Scientist: The target is an OB-fold nucleic acid binding protein from Methanobacterium, with this sequence: MVRRIQNNKNQGWEEVKDPEDSIWRPEAIGDEISGIYLCKETDVGIYHSNKYTLETDNGEVDVFGSAVLDKKFDDIPIGYEVKIIYQGEKPSKPPKKPFKLFQVFKRSVNPD

The starting binder is a nanobody: QVQLVQSGGGLVQAGGSLRLSCAASVRLSSILVMGWYRQAPGKQRELVADINKYDVAYYADSGKGRFTISRDNAKNTVYLQMNRLKPEDTAVYYCHAIFRSDGISYAWGQGTQVTVSS

The two are predicted to dock like this:
Amino acid sequence: MVRRIQNNKNQGWEEVKDPEDSIWRPEAIGDEISGIYLCKETDVGIYHSNKYTLETDNGEVDVFGSAVLDKKFDDIPIGYEVKIIYQGEKPSKPPKKPFKLFQVFKRSVNPD
Amino acid sequence: QVQLVQSGGGLVQAGGSLRLSCAASVRLSSILVMGWYRQAPGKQRELVADINKYDVAYYADSGKGRFTISRDNAKNTVYLQMNRLKPEDTAVYYCHAIFRSDGISYAWGQGTQVTVSS
């Protein structure tokens, strides 16, 4: 289902969103995002993370990398459809933070 | 509806070069990803290279270091420069585009034969 932009109800006004509104932030196990993988940007922000950009039905969404996600994205071509499903956190011994787990699917956009 | 018209291809001796072209019926800025797949007899169609609207390219291992993809926005055309061709590069090459219309849509070019003789 393709959602229409809400600005039709706002008399032609469009909300200008902050860049952080385009970042996928999973909270519950089973939260998912899918879209066409457009690009990877390395060394992003103060944590020097990878950032993956997906084109979704609602526009571009960024996914920040991690040890788990970076490994899974290493072999995904640009232009593939990608689905990412949050699987929760795996505990670590303190003071190490828990790390997030993901399931990642890919498929080519080849209609054959 | 996006239409893709391919040109280039043909017969070349091993070690030679060819440049494939794919012209789109729309501006390249409205295409998310564009590139080439190839299919040899008895094999599945495989991605060779593609390039996104931000000029970020991806190369499959089969052509890495030998193939270069590029865009010419003024001509609405994407090029695949293939150097140091090998007989195993022999295939039909298909241009492919991913674009937004009412959702995500796809288009294929008509295909062009590349034959590399030993």
């Amino acid at each position: 289902m393709v959602r229409r932009i809400q600005n039709n109800k706002n008399q032609g006004w469009e909300e200008v969103k902050d860049p952080e509104d385009s970042i996928w932030r999973p909270e519950a196990i089973g939260d998912e995002i899918s879209g066409i993988y457009l690009c990877k940007e390395t060394d992003v922000g103060i944590y020097h993370s990878n950032k993956y950009t997906l084109e979704t039905d609602n526009g571009e969404v960024d996914v920040f990398g991690s040890a788990v996600l970076d490994k899974k994205f290493d072999d995904i071509p640009i232009g593939y459809e990608v689905k990412i499903i949050y699987q929760g956190e795996k505990p670590s011994k303190p003071p190490k933070k828990p790390f997030k787990l993901f399931q990642v699917f890919k498929r080519s956009v080849n209609p054959d | 509806q996006v239409q893709l018209v391919q040109s280039g291809g043909g017969l070349v001796q091993a070690g030679g070069s060819l440049r494939l072209s794919c012209a789109a019926s729309v501006r390249l800025s409205s295409i998310l990803v564009m590139g080439w797949y190839r299919q040899a007899p008895g094999k599945q169609r495989e991605l060779v290279a593609d390039i996104n609207k931000y000029d970020v390219a991806y190369y499959a291992d089969s052509g890495k270091g030998r193939f270069t993809i590029s865009r010419d926005n003024a001509k609405n055309t994407v090029y695949l420069q293939m150097n140091r061709l090998k007989p195993e590069d022999t295939a039909v090459y298909y241009c492919h585009a991913i674009f937004r219309s009412d959702g995500i849509s796809y288009a294929w070019g008509q295909g062009t034969q590349v034959t590399v003789s030993s």

Where does it sit?

Colleague: It covers target strand residues I36, L38, C39, E55, E60 and G79, plus loops around T56, P77, I78 and V109, so the site mixes nonpolar and acidic patches. Numbering is sequential along each chain, without an antibody scheme, and every substitution is in the binder. The structures are models, so each effect on binding is a prediction, not a measurement.

Scientist: The first candidate combines V56A, A57T and Y106V. What do those positions do?

Colleague: In CDR2, V56 rests on target C39 and A57 grazes target I78, while Y106 in CDR3 lies against target V109. The modelled interface deteriorates. V106 still reaches V109, but A56 makes only glancing contacts, and binder H96 loses its packing and backbone hydrogen bond with V109. No single substitution can be blamed.

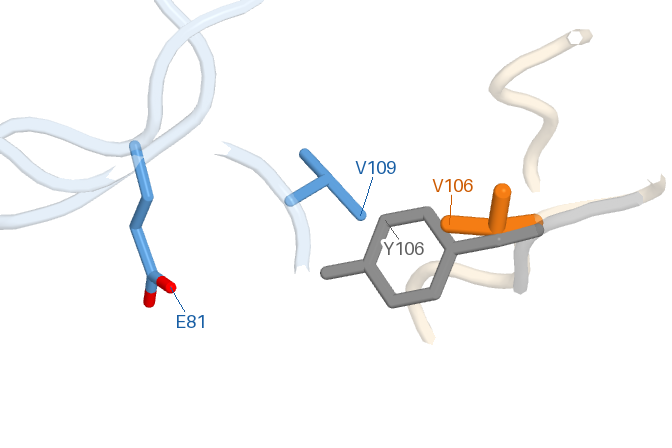
Y106V near target E81 and V109, with the old side chain gray, the new one orange and target residues blue. Dashes in these pictures mark polar contacts in a single prediction; some don't hold up in repeat predictions, and the text doesn't count them.

Scientist: What about A57T alone?

Colleague: Replacing that alanine at the edge of target I78 leaves the modelled interface essentially unchanged. Threonine only brushes I78 too, so the position probably contributes little. The starting design remains the running best.

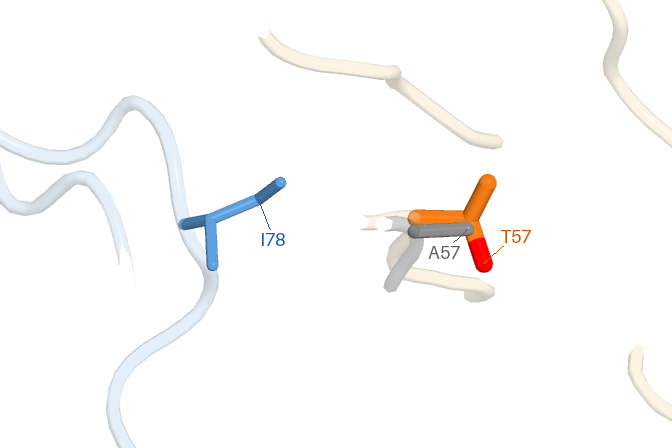
A57T beside target I78.

Scientist: And D50Q in CDR2?

Colleague: D50 packs against target I78. With glutamine, the modelled interface deteriorates. Q50 keeps that packing and adds a hydrogen bond to the I78 backbone, and binder Y106 gains target P111, but binder H96 loses its packing on target V109. The longer side chain may disturb the fit by more than its hydrogen bond repays.

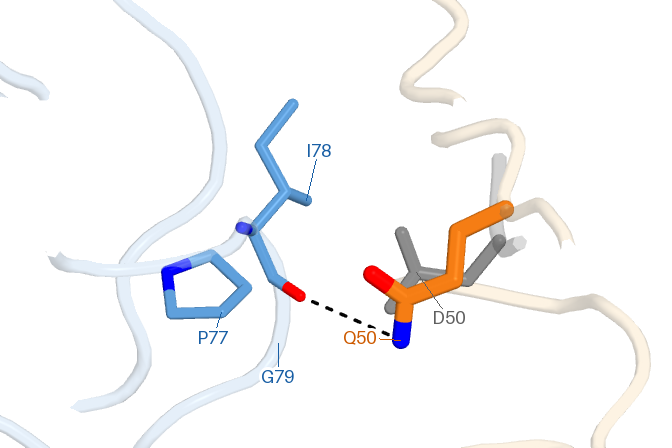
D50Q with target P77, I78 and G79.

Scientist: What happens with K53G?

Colleague: K53, also in CDR2, forms a salt bridge with target E60. The modelled interface deteriorates, and the binder has no reliable placement. Glycine removes the positive charge and makes the backbone more flexible, and either could matter.

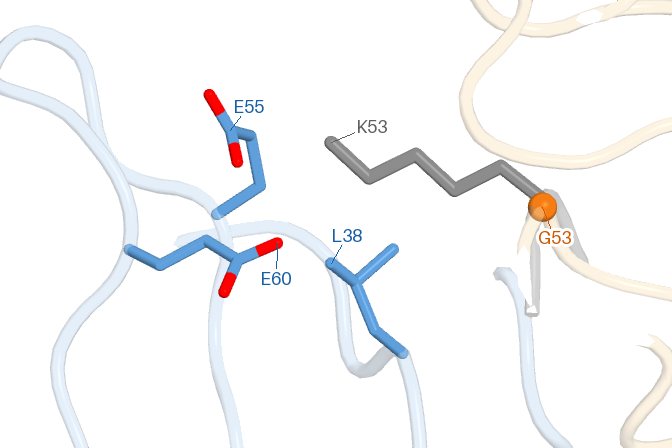
K53G with target L38, E55 and E60.

Scientist: Suppose we take A57S, R100L and D102E together.

Colleague: A57 grazes target I78. In CDR3, R100 forms a salt bridge with target E55 and a hydrogen bond to the target T56 backbone, while D102 has no lasting contact. Here the modelled interface deteriorates. L100 only skims E55, although binder K53 picks up a salt bridge to it. Since the other two positions keep their marginal roles, losing arginine's polar contacts is the likeliest cause.

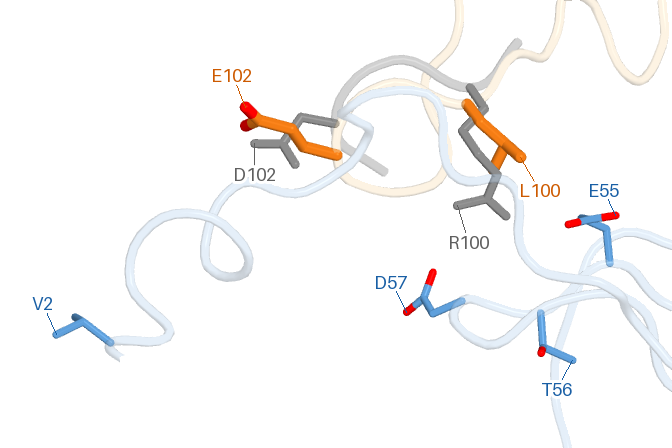
R100L and D102E with target V2, E55, T56 and D57.

Scientist: How does L32P in CDR1 fare?

Colleague: L32 leans on target E55. The modelled interface deteriorates sharply, and no dependable binding arrangement emerges. Proline shortens the side chain, restricts the backbone and removes its amide hydrogen, so it may distort the loop.

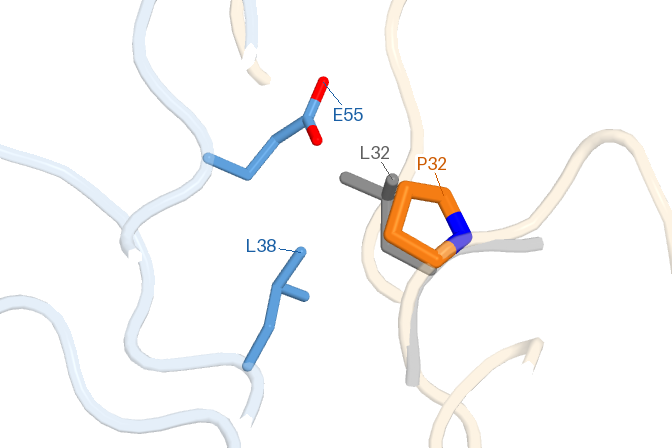
L32P near target L38 and E55.

Scientist: What does N52S do?

Colleague: N52 in CDR2 makes a hydrogen bond to the backbone of target L38. With serine, the modelled interface improves greatly. S52 keeps the bond and also packs against L38, as binder Y54 now does, while binder W108 lets go of target P111. The smaller side chain probably lets CDR2 settle more snugly against the strand. N52S is carried forward in the new running best.

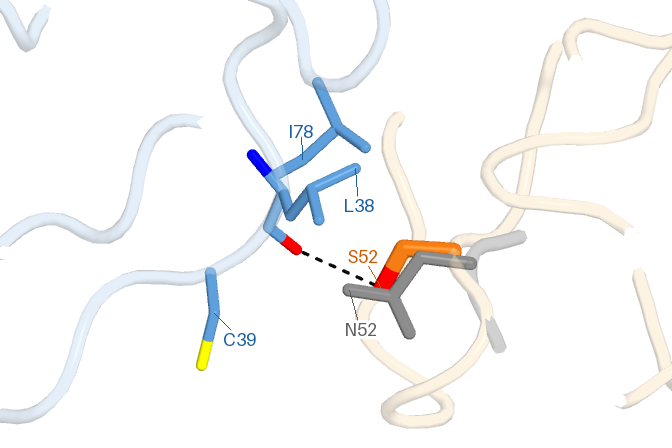
N52S with target L38, C39 and I78.

Scientist: On that background, what about Y106W?

Colleague: Y106 now lies against target V109 and P111. The modelled interface holds about steady. Tryptophan keeps V109 and trades P111 for target N110, so the larger ring seems to offer no net gain, and it is not kept.

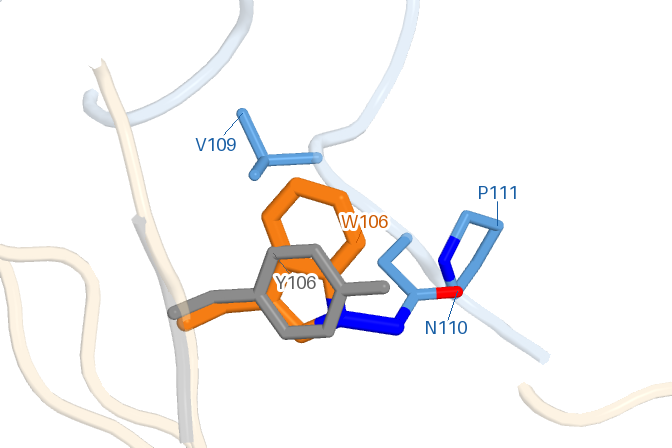
Y106W with target V109, N110 and P111.

Scientist: And D102G?

Colleague: D102 has no consistent partner on the target, and the modelled interface stays much the same. Glycine finds no partner either, which suggests this part of CDR3 does little at the interface. The running best stands.

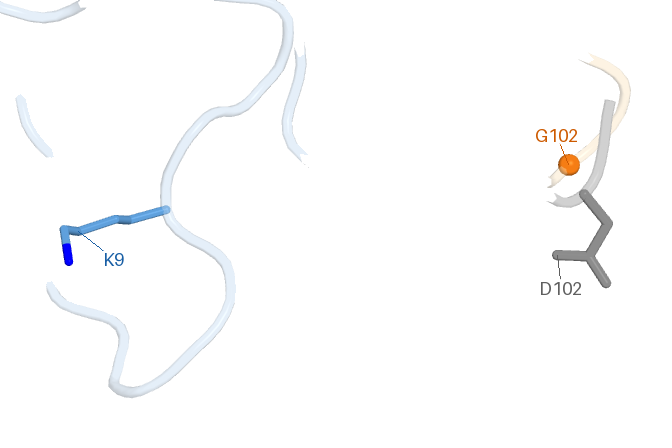
D102G with target K9.

Scientist: Next come V56A, Y58M and I104H in one candidate.

Colleague: In CDR2, V56 touches target C39 and I78, and Y58 covers target P77 and I78. I104 in CDR3 meets target I36. The modelled interface deteriorates. All three replacements keep their partners, but binder V33 loses I78 and binder L47 loses P77. Packing around that target loop may have loosened, though the responsible substitution is unclear.

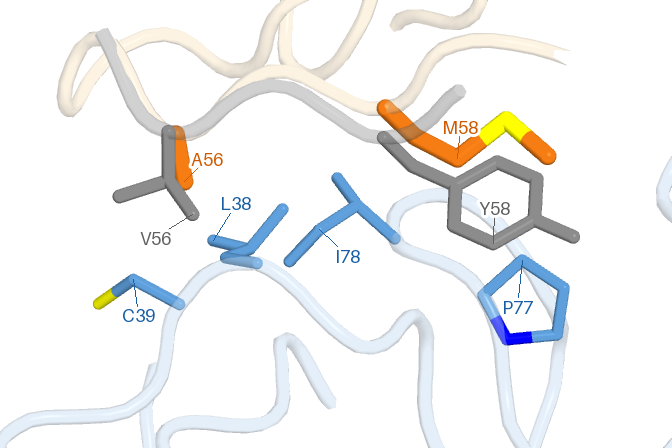
V56A and Y58M with target L38, C39, P77 and I78.

Scientist: What about K53W, Y58W and R100Y?

Colleague: K53 pairs with target E60, Y58 rests on target P77 and I78, and R100 engages target E55 and T56. There is a large deterioration in the modelled interface, with no trustworthy placement of the binder. Two salt bridges give way to bulky neutral rings, so lost charge pairing and crowding are both plausible causes.

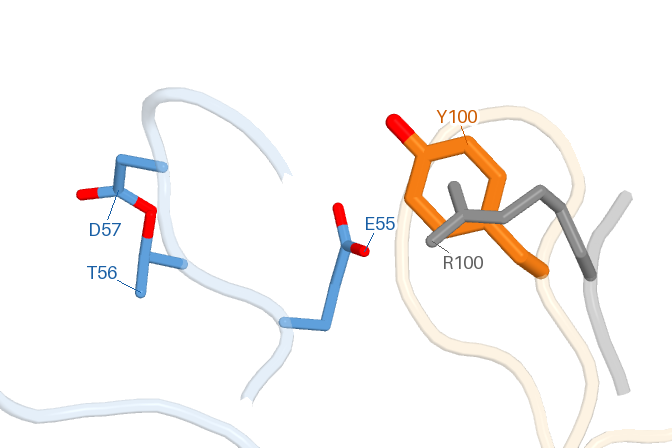
R100Y with target E55, T56 and D57.

Scientist: And K53H with R100N and I104P?

Colleague: These replace the same two partners of target E60 and E55, along with the isoleucine on target I36. The modelled interface deteriorates badly, and the binder shifts position. N100 makes a hydrogen bond to E55, but H53 hardly reaches E60 and P104 hardly reaches I36. Shorter, largely neutral residues probably cannot replace the long cations, and proline may also reshape CDR3.

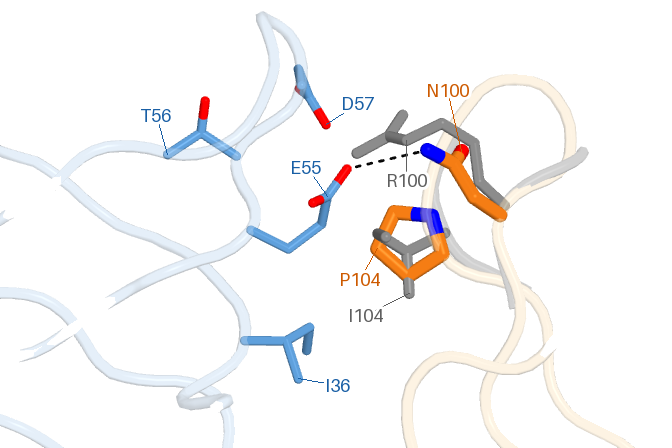
R100N and I104P with target I36, E55, T56 and D57.

Scientist: What does Y58P do by itself?

Colleague: The tyrosine spans target P77 and I78. Without it, the modelled interface deteriorates. P58 retains only I78. Binder I98 gains target I36 and binder R100 bonds to the target D57 backbone, but these apparently cannot offset the reduced coverage or the constraint proline puts on the backbone.

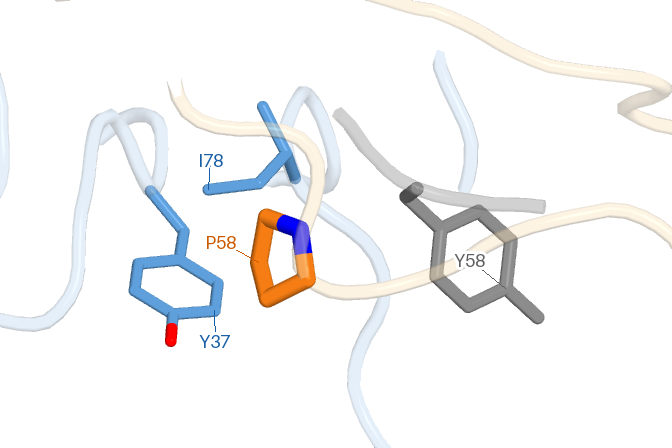
Y58P near target Y37 and I78, with the old binder laid onto the new pose.

Scientist: How about V56A, F99Y and Y106V?

Colleague: V56 contacts target C39 and I78, F99 in CDR3 has no stable contact, and Y106 meets target V109 and P111. The modelled interface improves, making this the running best with all three substitutions retained. A56 keeps both partners, V106 touches target V109 and N110, and Y99 still has no steady partner. Binder R100 adds a salt bridge to target D57, which may explain the gain.

Scientist: Yet V56A and Y106V both appear in the first candidate.

Colleague: There they accompany A57T and N52, whereas here they accompany F99Y and S52. Context seems to matter, and none of the three can take the credit alone.

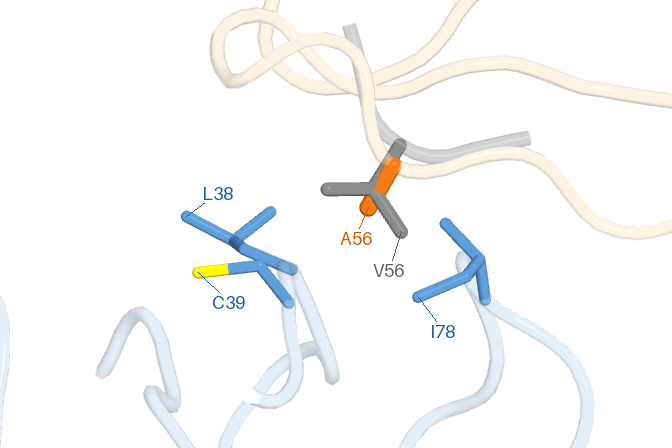
V56A with target L38, C39 and I78.

Scientist: What happens with S52R, A56P and Y58F?

Colleague: S52 bonds to and packs against target L38, A56 touches target C39 and I78, and Y58 lies over target P77 and I78. The modelled interface deteriorates severely, leaving the binder's position uncertain. Arginine may be too large where serine fits, and proline may bend CDR2. Phenylalanine is the mildest change, but its effect cannot be separated.

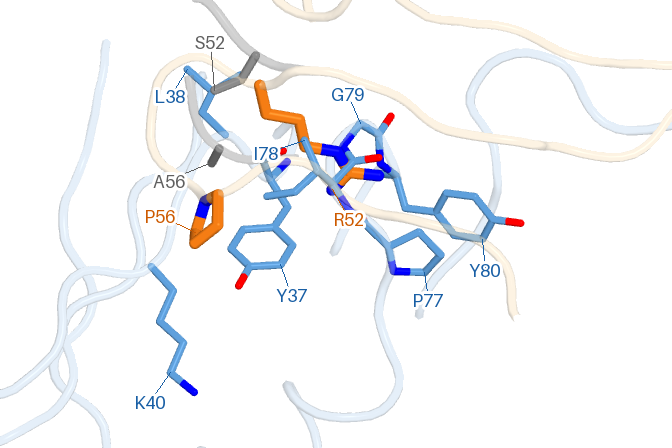
S52R and A56P near target L38, K40 and I78, with the variant laid onto the earlier design's pose.

Scientist: And A57T with S105N and V106I?

Colleague: A57 grazes target I78, S105 in CDR3 has no steady contact, and V106 sits against target V109 and N110. The modelled interface shows no real change. Each replacement behaves like its predecessor, and a new hydrogen bond from binder Y37 to target S108 brings no evident benefit. The running best stays.

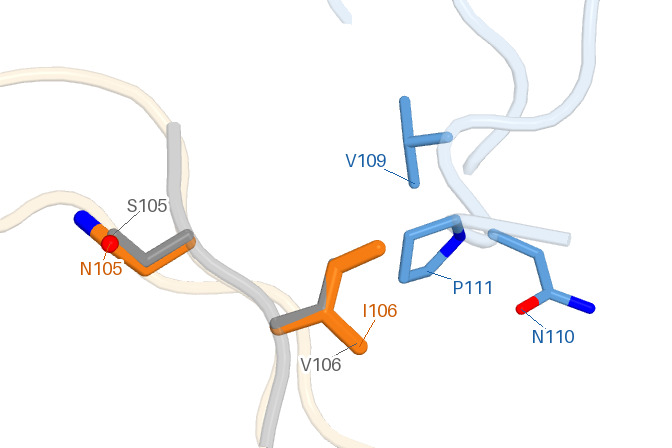
V106I and S105N with target V109, N110 and P111.

Scientist: Which design is best overall?

Colleague: The one carrying N52S, V56A, F99Y and Y106V. Its modelled interface is confidently predicted and greatly improved over the start. Its sequence is: QVQLVQSGGGLVQAGGSLRLSCAASVRLSSILVMGWYRQAPGKQRELVADISKYDAAYYADSGKGRFTISRDNAKNTVYLQMNRLKPEDTAVYYCHAIYRSDGISVAWGQGTQVTVSS

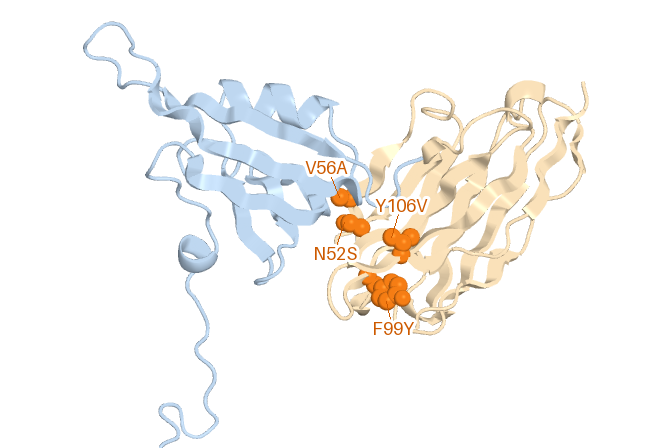
The final complex, with the target pale blue, the binder pale orange and side chains that differ from the start as orange spheres.

Scientist: So what does this target want from a binder?

Colleague: The predictions favor a small hydrogen-bonding residue at binder position 52, against target L38. N52S is the clearest gain from a single substitution. They also favor long, positively charged side chains facing the acidic patch, with binder K53 on target E60 and binder R100 on target E55 and D57, though R100 is only ever changed alongside other residues. Binder Y54 adds packing and a hydrogen bond to E60.

Around these, the models favor nonpolar coverage: binder L32 on target L38, Y58 on target P77 and I78, I104 on target I36, and V33 and I98 on target G79. Binder position 106 can meet target V109 with aromatic or branched side chains, and alanine suffices at 56 in the final context. Binder positions 57 and 102 look tolerant.

The predictions argue against removing either positive charge, lengthening D50 to glutamine, or putting proline at binder position 32 or 58. Bulk at 52 and proline at 56 or 104 are also suspect, although that evidence comes only from combined substitutions.